# Mutating a minibinder against a Mutator family transposase

The target is a Mutator family transposase, possibly a single domain of it: MNTADEDRAIGEVVERLAKAFPNVGVDKVAQVVSDTRPEFADVPIRDFVPLFVERGAKQRLRELA

The starting binder is: SDEIRDLIIEFMREIKKSDGDPEKLRKLIDKFEKRFSELRDNSDDYLREAAKILLNVLKRFIKENEKEISSSTPEKRRKILKKMLDLFKFALQ

Structure prediction before any mutation:
Amino acid sequence: MNTADEDRAIGEVVERLAKAFPNVGVDKVAQVVSDTRPEFADVPIRDFVPLFVERGAKQRLRELA
Amino acid sequence: SDEIRDLIIEFMREIKKSDGDPEKLRKLIDKFEKRFSELRDNSDDYLREAAKILLNVLKRFIKENEKEISSSTPEKRRKILKKMLDLFKFALQ
């Protein structure tokens, strides 16, 4: 997975989570995703990063909702 | 449902048993793509995405090993496979 593919997949994570948490708002969802992403900076197979970011961000969003 | 989780775990077990052999891995991909497609829409969206990632990473692993046959050793193959499987275990937590 290249950097452009990873960035696109992270954008899709934001879209899915904004739909799942409509009361939070897309800007806040994007912020939570952005805050979660650095946790996985060193993952050796980058294909997993959007999956791990989505799980981590989703848990944080559940705590806000 | 736990059905997709159990299927992913079975797939990971079979991948490990293949020891990275491209022919065995190719057969496993065909088998599990079919089994995943037979699951109905009650599957967890997160785990459905995990299954897609597993298939895609494995397909790329096979493609890269075929291009570097002379430089690809069994030990190198096993190390990459272990990294992949460890990340999938983390994904299932």

All structures and changes in binding described here are computed predictions, not measurements.

Trial 1. F90Y alters a ring on binder helix 4 that rests against the target's Phe40 and Phe52, while its backbone hydrogen-bonds to target Arg55. Computed binding is essentially unchanged, so the starting design remains the parent sequence. Tyrosine keeps the same contacts, and its hydroxyl appears to add nothing.

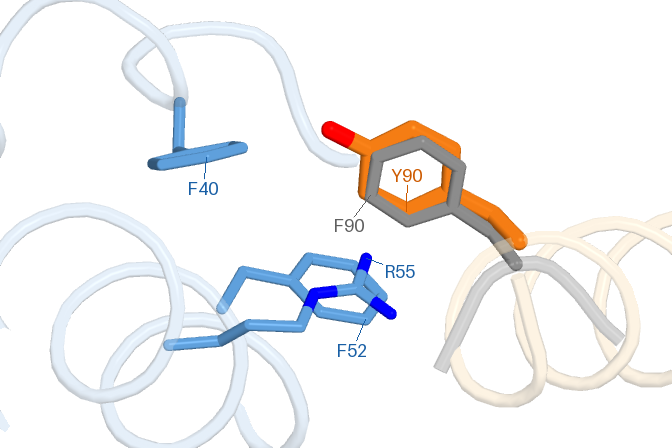
F90Y beside target Phe40, Phe52 and Arg55, with the old side chain gray, the new one orange and target residues blue. Throughout, dashed lines are the polar contacts of just the one model drawn; the text counts only contacts that most of the models share.

Trial 2. Y46F removes the hydroxyl from a helix 3 tyrosine that lies against target Leu51 and Arg55 and hydrogen-bonds to the arginine. The mutant is superior by the score and becomes the parent sequence. Phe46 now meets target Leu51 and Glu54, and binder Val57 reaches target Phe48. Freed of the hydrogen bond, the ring may let the helix settle more favorably.

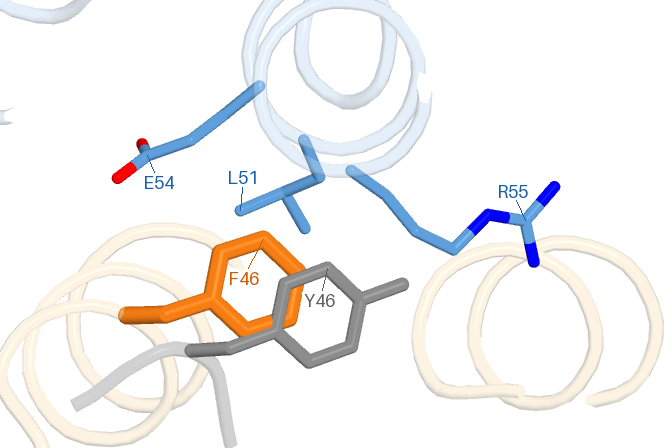
Y46F with target Leu51, Glu54 and Arg55.

Trial 3. F90L and L92H come together on helix 4, where Phe90 contacts target Phe52 and Arg55, and Leu92 only grazes Arg55. Computed binding goes down sharply. Neither new residue holds a steady contact, which suggests that the helix end has loosened, though either mutation could be responsible.

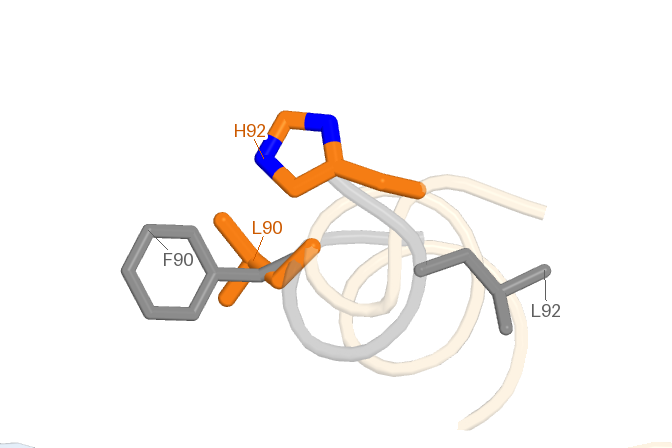
F90L and L92H, with the parent binder overlaid on the new pose and no target residue near enough to draw.

Trial 4. F88A and A91M trade bulk along helix 4. In the parent sequence, Phe88 covers target Phe48 and Leu51, and Ala91 sits against Leu51 and Phe52. The pair is expected to hurt badly. Met91 adds contacts with target Phe48 and Arg55, but Ala88 hardly reaches Phe48. Lost aromatic packing, crowding by methionine, or both could explain the drop.

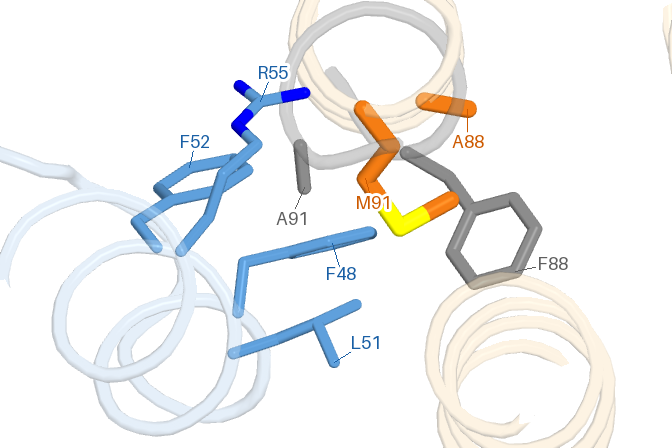
F88A and A91M with target Phe48, Leu51, Phe52 and Arg55.

Trial 5. M84I and F90Q change two helix 4 residues: Met84 lies on target Ile45 and Phe48, and Phe90 touches Phe52 with a backbone hydrogen bond to Arg55. Computed binding goes up, and both mutations enter the parent sequence. Ile84 keeps methionine's partners, Gln90 stays on target Phe52 without the hydrogen bond, and binder Phe46 gains Arg55. The less flexible isoleucine may suit this nonpolar patch, but the credit cannot be divided.

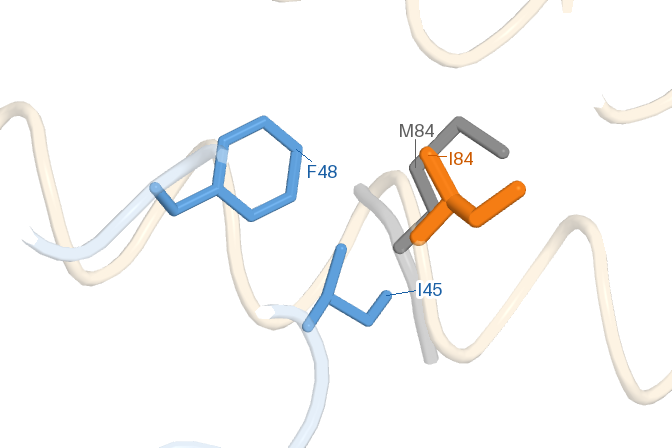
M84I with target Ile45 and Phe48.

Trial 6. I53N and L92Q put amides in place of two aliphatic side chains. Ile53, on helix 3, contacts target Asp47, Phe48 and Leu51, while the Leu92 backbone now hydrogen-bonds to Arg55. By the score, the result is inferior. Asn53 bonds to the target's Asp47 backbone and keeps Phe48 but loses Leu51, and Gln92 only brushes Arg55. The new bond probably cannot repay the combined losses.

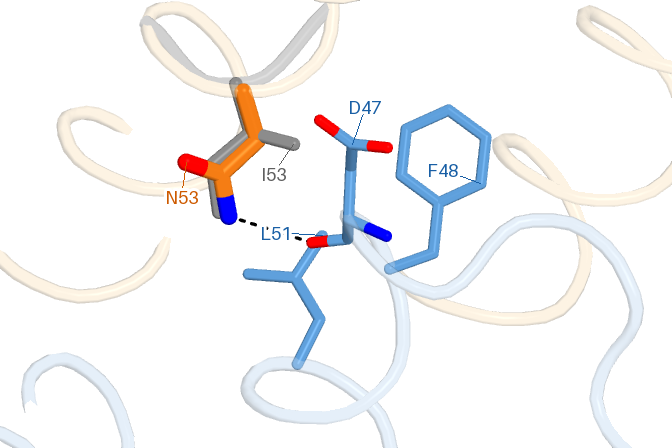
I53N with target Asp47, Phe48 and Leu51.

Trial 7. D45E and F46H affect neighbors on helix 3, with Asp45 just reaching target Arg16 and Phe46 lying across Leu51, Glu54 and Arg55. A large fall in computed binding follows. Glu45 makes fuller contact with target Arg16, and His46 keeps Leu51 and hydrogen-bonds to Glu54 but leaves Arg55. The smaller, more polar ring may cover this surface poorly, although its effect is not isolated.

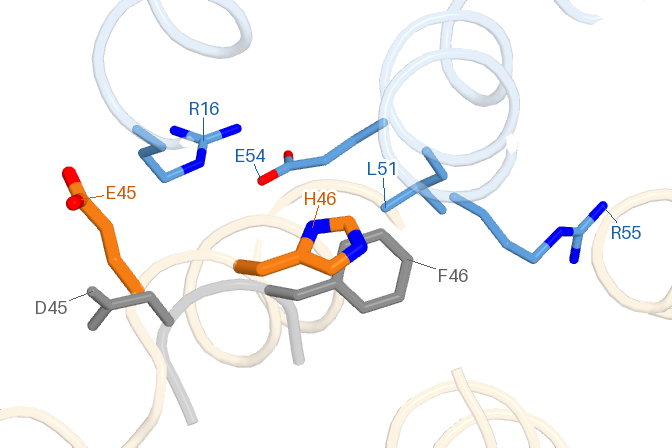
D45E and F46H with target Arg16, Leu51, Glu54 and Arg55.

Trial 8. D45E, at the binder's light contact with target Arg16, is now paired with L92D, at a backbone hydrogen bond to target Arg55. This combination is far inferior by the score. Glu45 again leans on Arg16, but the backbone bonds from binder positions 92 and 93 to Arg55 both disappear, pointing to trouble at the binder's C terminus.

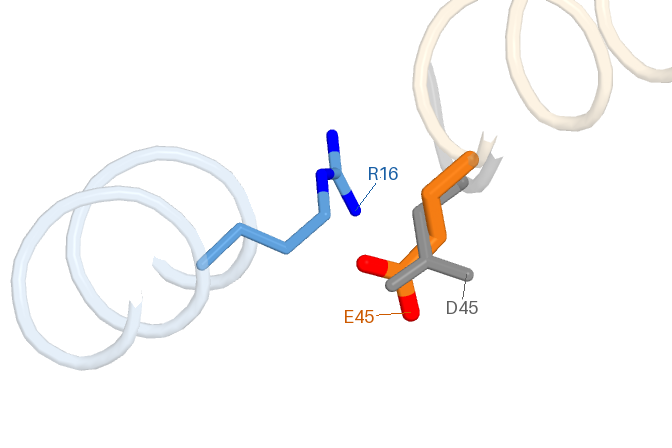
D45E with target Arg16.

Trial 9. A91L enlarges the helix 4 alanine that sits against target Leu51 and Phe52. The mutation is expected to hurt. Leu91 adds target Phe48 and a backbone bond to Arg55, yet binder Phe88 loses Leu51 and binder Gln93 loses its bond to Arg55. Like methionine earlier, leucine may take up room that its neighbors use better.

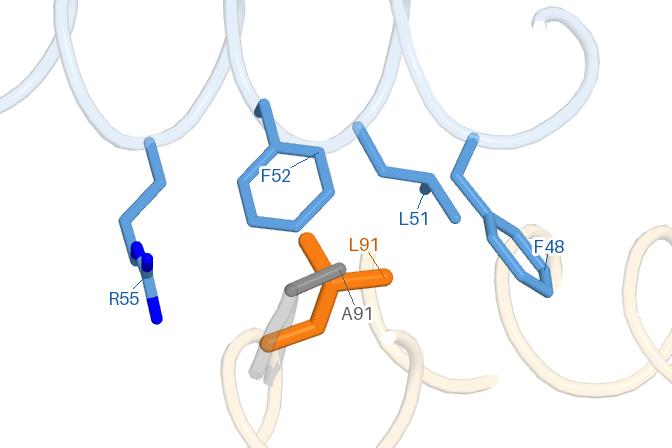
A91L with target Phe48, Leu51, Phe52 and Arg55.

Trial 10. L92D is tried alone, replacing the helix 4 leucine whose backbone bonds to target Arg55. Computed binding drops steeply, so this mutation could by itself account for trial 8. Asp92 scarcely touches the arginine and forms no salt bridge, and binder Phe88 slips off target Leu51. Leucine favors helices more than aspartate does and may keep this last turn in position.

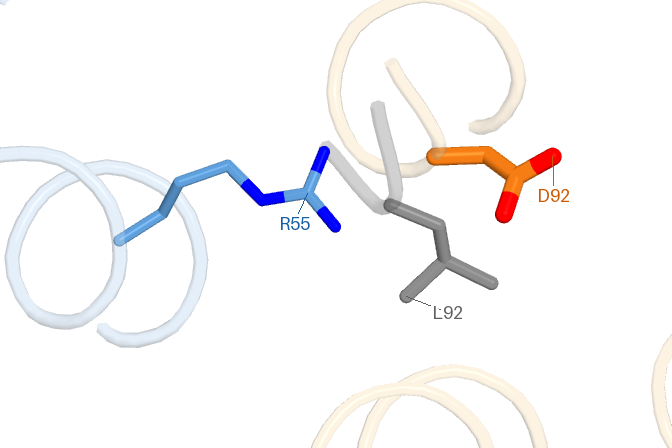
L92D with target Arg55.

Trial 11. K83I replaces a helix 4 lysine that rests on target Pro44. The score is about level, and the parent sequence keeps its lysine. Ile83 gives up the proline and only skims target Ile45, so this peripheral contact seems to matter little.

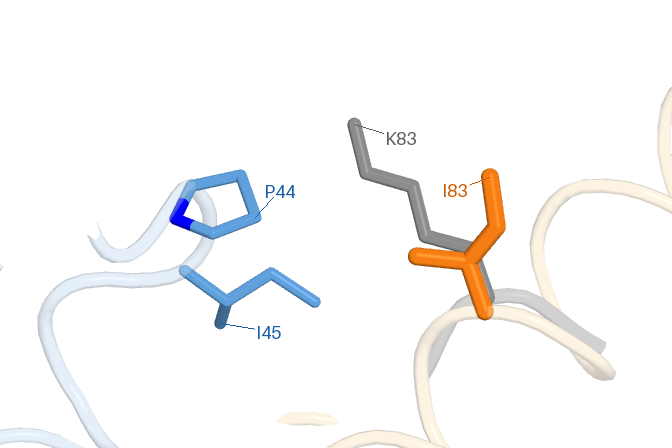
K83I with target Pro44 and Ile45.

Trial 12. F46L and L87F swap residue types between helices 3 and 4. Phe46 spans target Leu51, Glu54 and Arg55, and Leu87 nestles among Pro44, Ile45, Phe48 and Phe52. Together they are expected to hurt greatly. Leu46 loses target Leu51, and Phe87 retains only Pro44 and Phe48. Both helices seem to fit less well, leaving the blame unassigned.

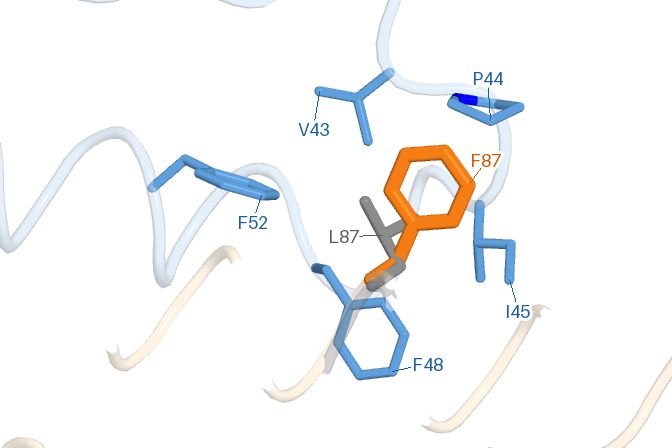
L87F with target Val43, Pro44, Ile45, Phe48 and Phe52.

Trial 13. L87F alone tests the helix 4 leucine held among target Pro44, Ile45, Phe48 and Phe52. Computed binding goes down a long way. Phe87 keeps those partners, but elsewhere on the binder Ile84 loses target Phe48, Phe88 loses Leu51 and Gln93 loses its bond to Arg55. The larger ring probably props the helix away from the target.

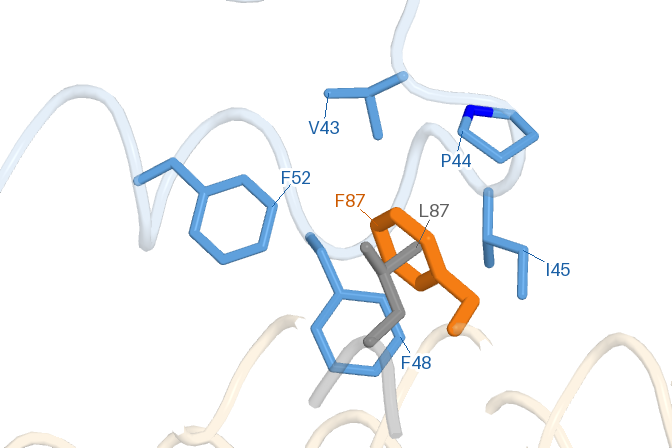
L87F, made alone, with target Val43, Pro44, Ile45, Phe48 and Phe52.

Trial 14. F46Y and F88M change the helix 3 ring on target Leu51, Glu54 and Arg55 and the helix 4 ring on Phe48 and Leu51. The mutant scores as inferior to the parent sequence. Tyr46 regains its hydrogen bond to target Arg55 but leaves Glu54, Met88 touches only Phe48, and binder Val57 and Ile84 both lose Phe48. This agrees with trial 2, though the missing ring at 88 may also contribute.

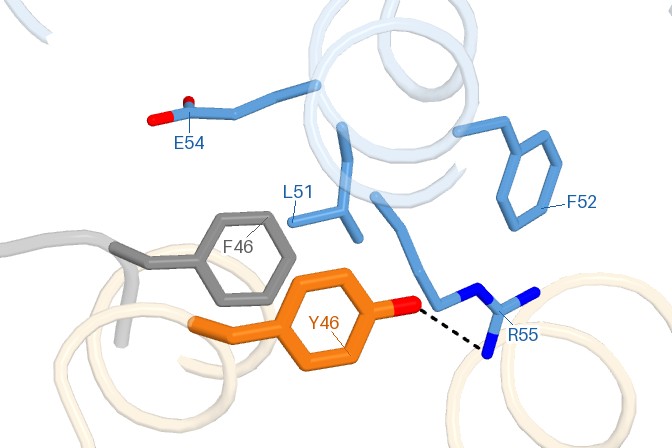
F46Y with target Leu51, Phe52, Glu54 and Arg55.

Trial 15. A50I places a branched side chain where a helix 3 alanine meets target Leu51. It is expected to hurt severely. Ile50 still touches Leu51, but binder Ile53, Val57 and Ile84 all part from target Phe48. The extra bulk likely acts as a wedge between closely fitted surfaces.

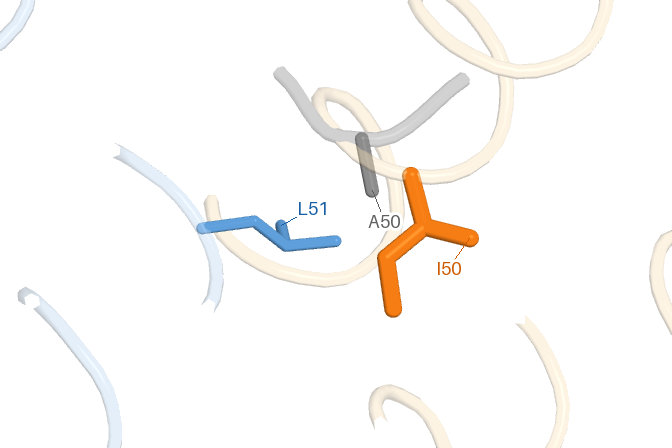
A50I with target Leu51.

Trial 16. L39H changes a helix 2 leucine that has no stable contact with the target. Computed binding hardly moves, and the parent sequence stands. His39 also stays clear of the target, which probably explains the indifference.

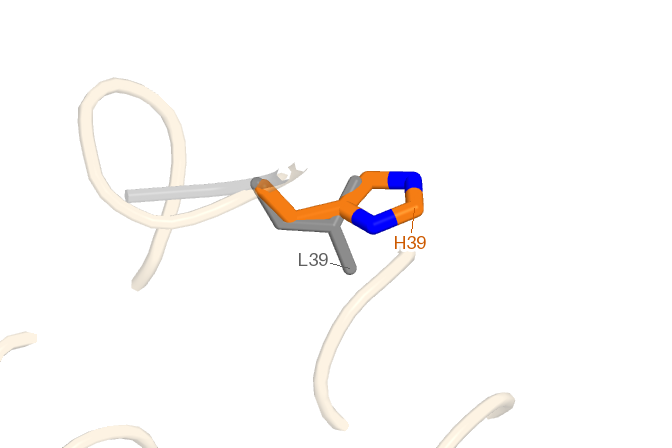
L39H, with no target residue near enough to draw.

Trial 17. F88Q and L92K introduce polar side chains on helix 4, where Phe88 covers target Phe48 and Leu51 and the Leu92 backbone bonds to Arg55. The score marks this pair as much inferior. Neither replacement keeps a steady contact, and binder Ala50 loses target Leu51. Glutamine is probably a poor substitute on this nonpolar patch, and target Arg55 may repel the lysine, but the effects are not separated.

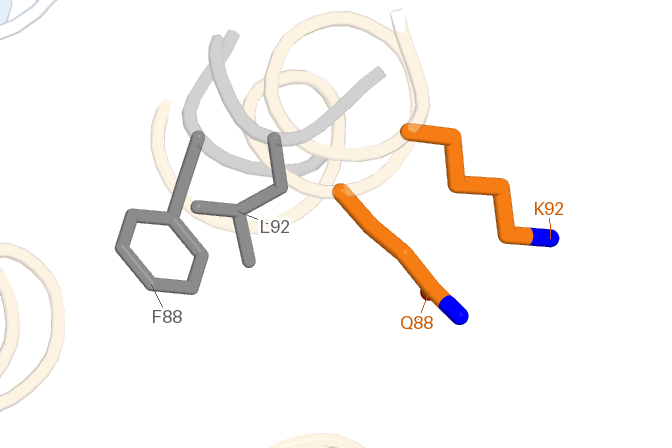
F88Q and L92K, with the parent binder overlaid on the new pose and no target residue near enough to draw.

The best design comes from trial 5 and carries Y46F, M84I and F90Q. It is far superior to the start by the score, with a confidently predicted interface.

Its sequence is: SDEIRDLIIEFMREIKKSDGDPEKLRKLIDKFEKRFSELRDNSDDFLREAAKILLNVLKRFIKENEKEISSSTPEKRRKILKKILDLFKQALQ

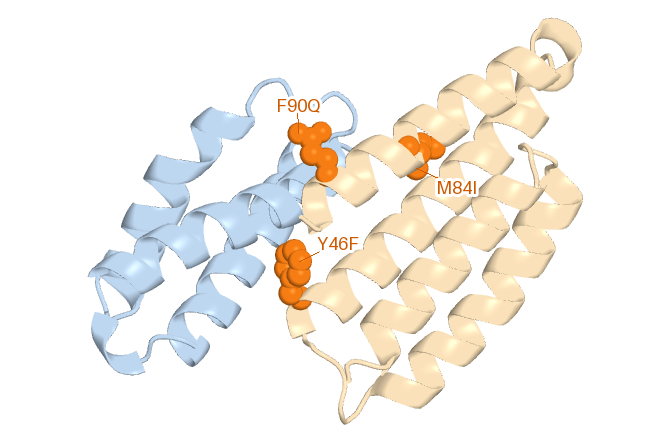
The final complex, with the target pale blue, the binder pale orange and side chains that differ from the start as orange spheres.

The predictions favor close nonpolar packing of binder helices 3 and 4 over the target's Ile45, Phe48, Leu51 and Phe52. On the binder, that means phenylalanine rather than tyrosine at 46, leucine at 87, and small alanines at 50 and 91. Aliphatic residues at 53, 57 and 84 and a ring at 88 complete the patch, although none of these was varied alone.

At the rim, binder Arg60 forms a salt bridge with target Asp47 in an untested contact, and the backbone of binder Leu92 and Gln93 holds target Arg55. The predictions favor keeping leucine at 92, while binder positions 39 and 83 look tolerant and 90 need not be aromatic. They argue against added bulk at 50, 87 or 91, aspartate at 92, and probably any exchange of nonpolar packing for a polar contact at 46 or 53.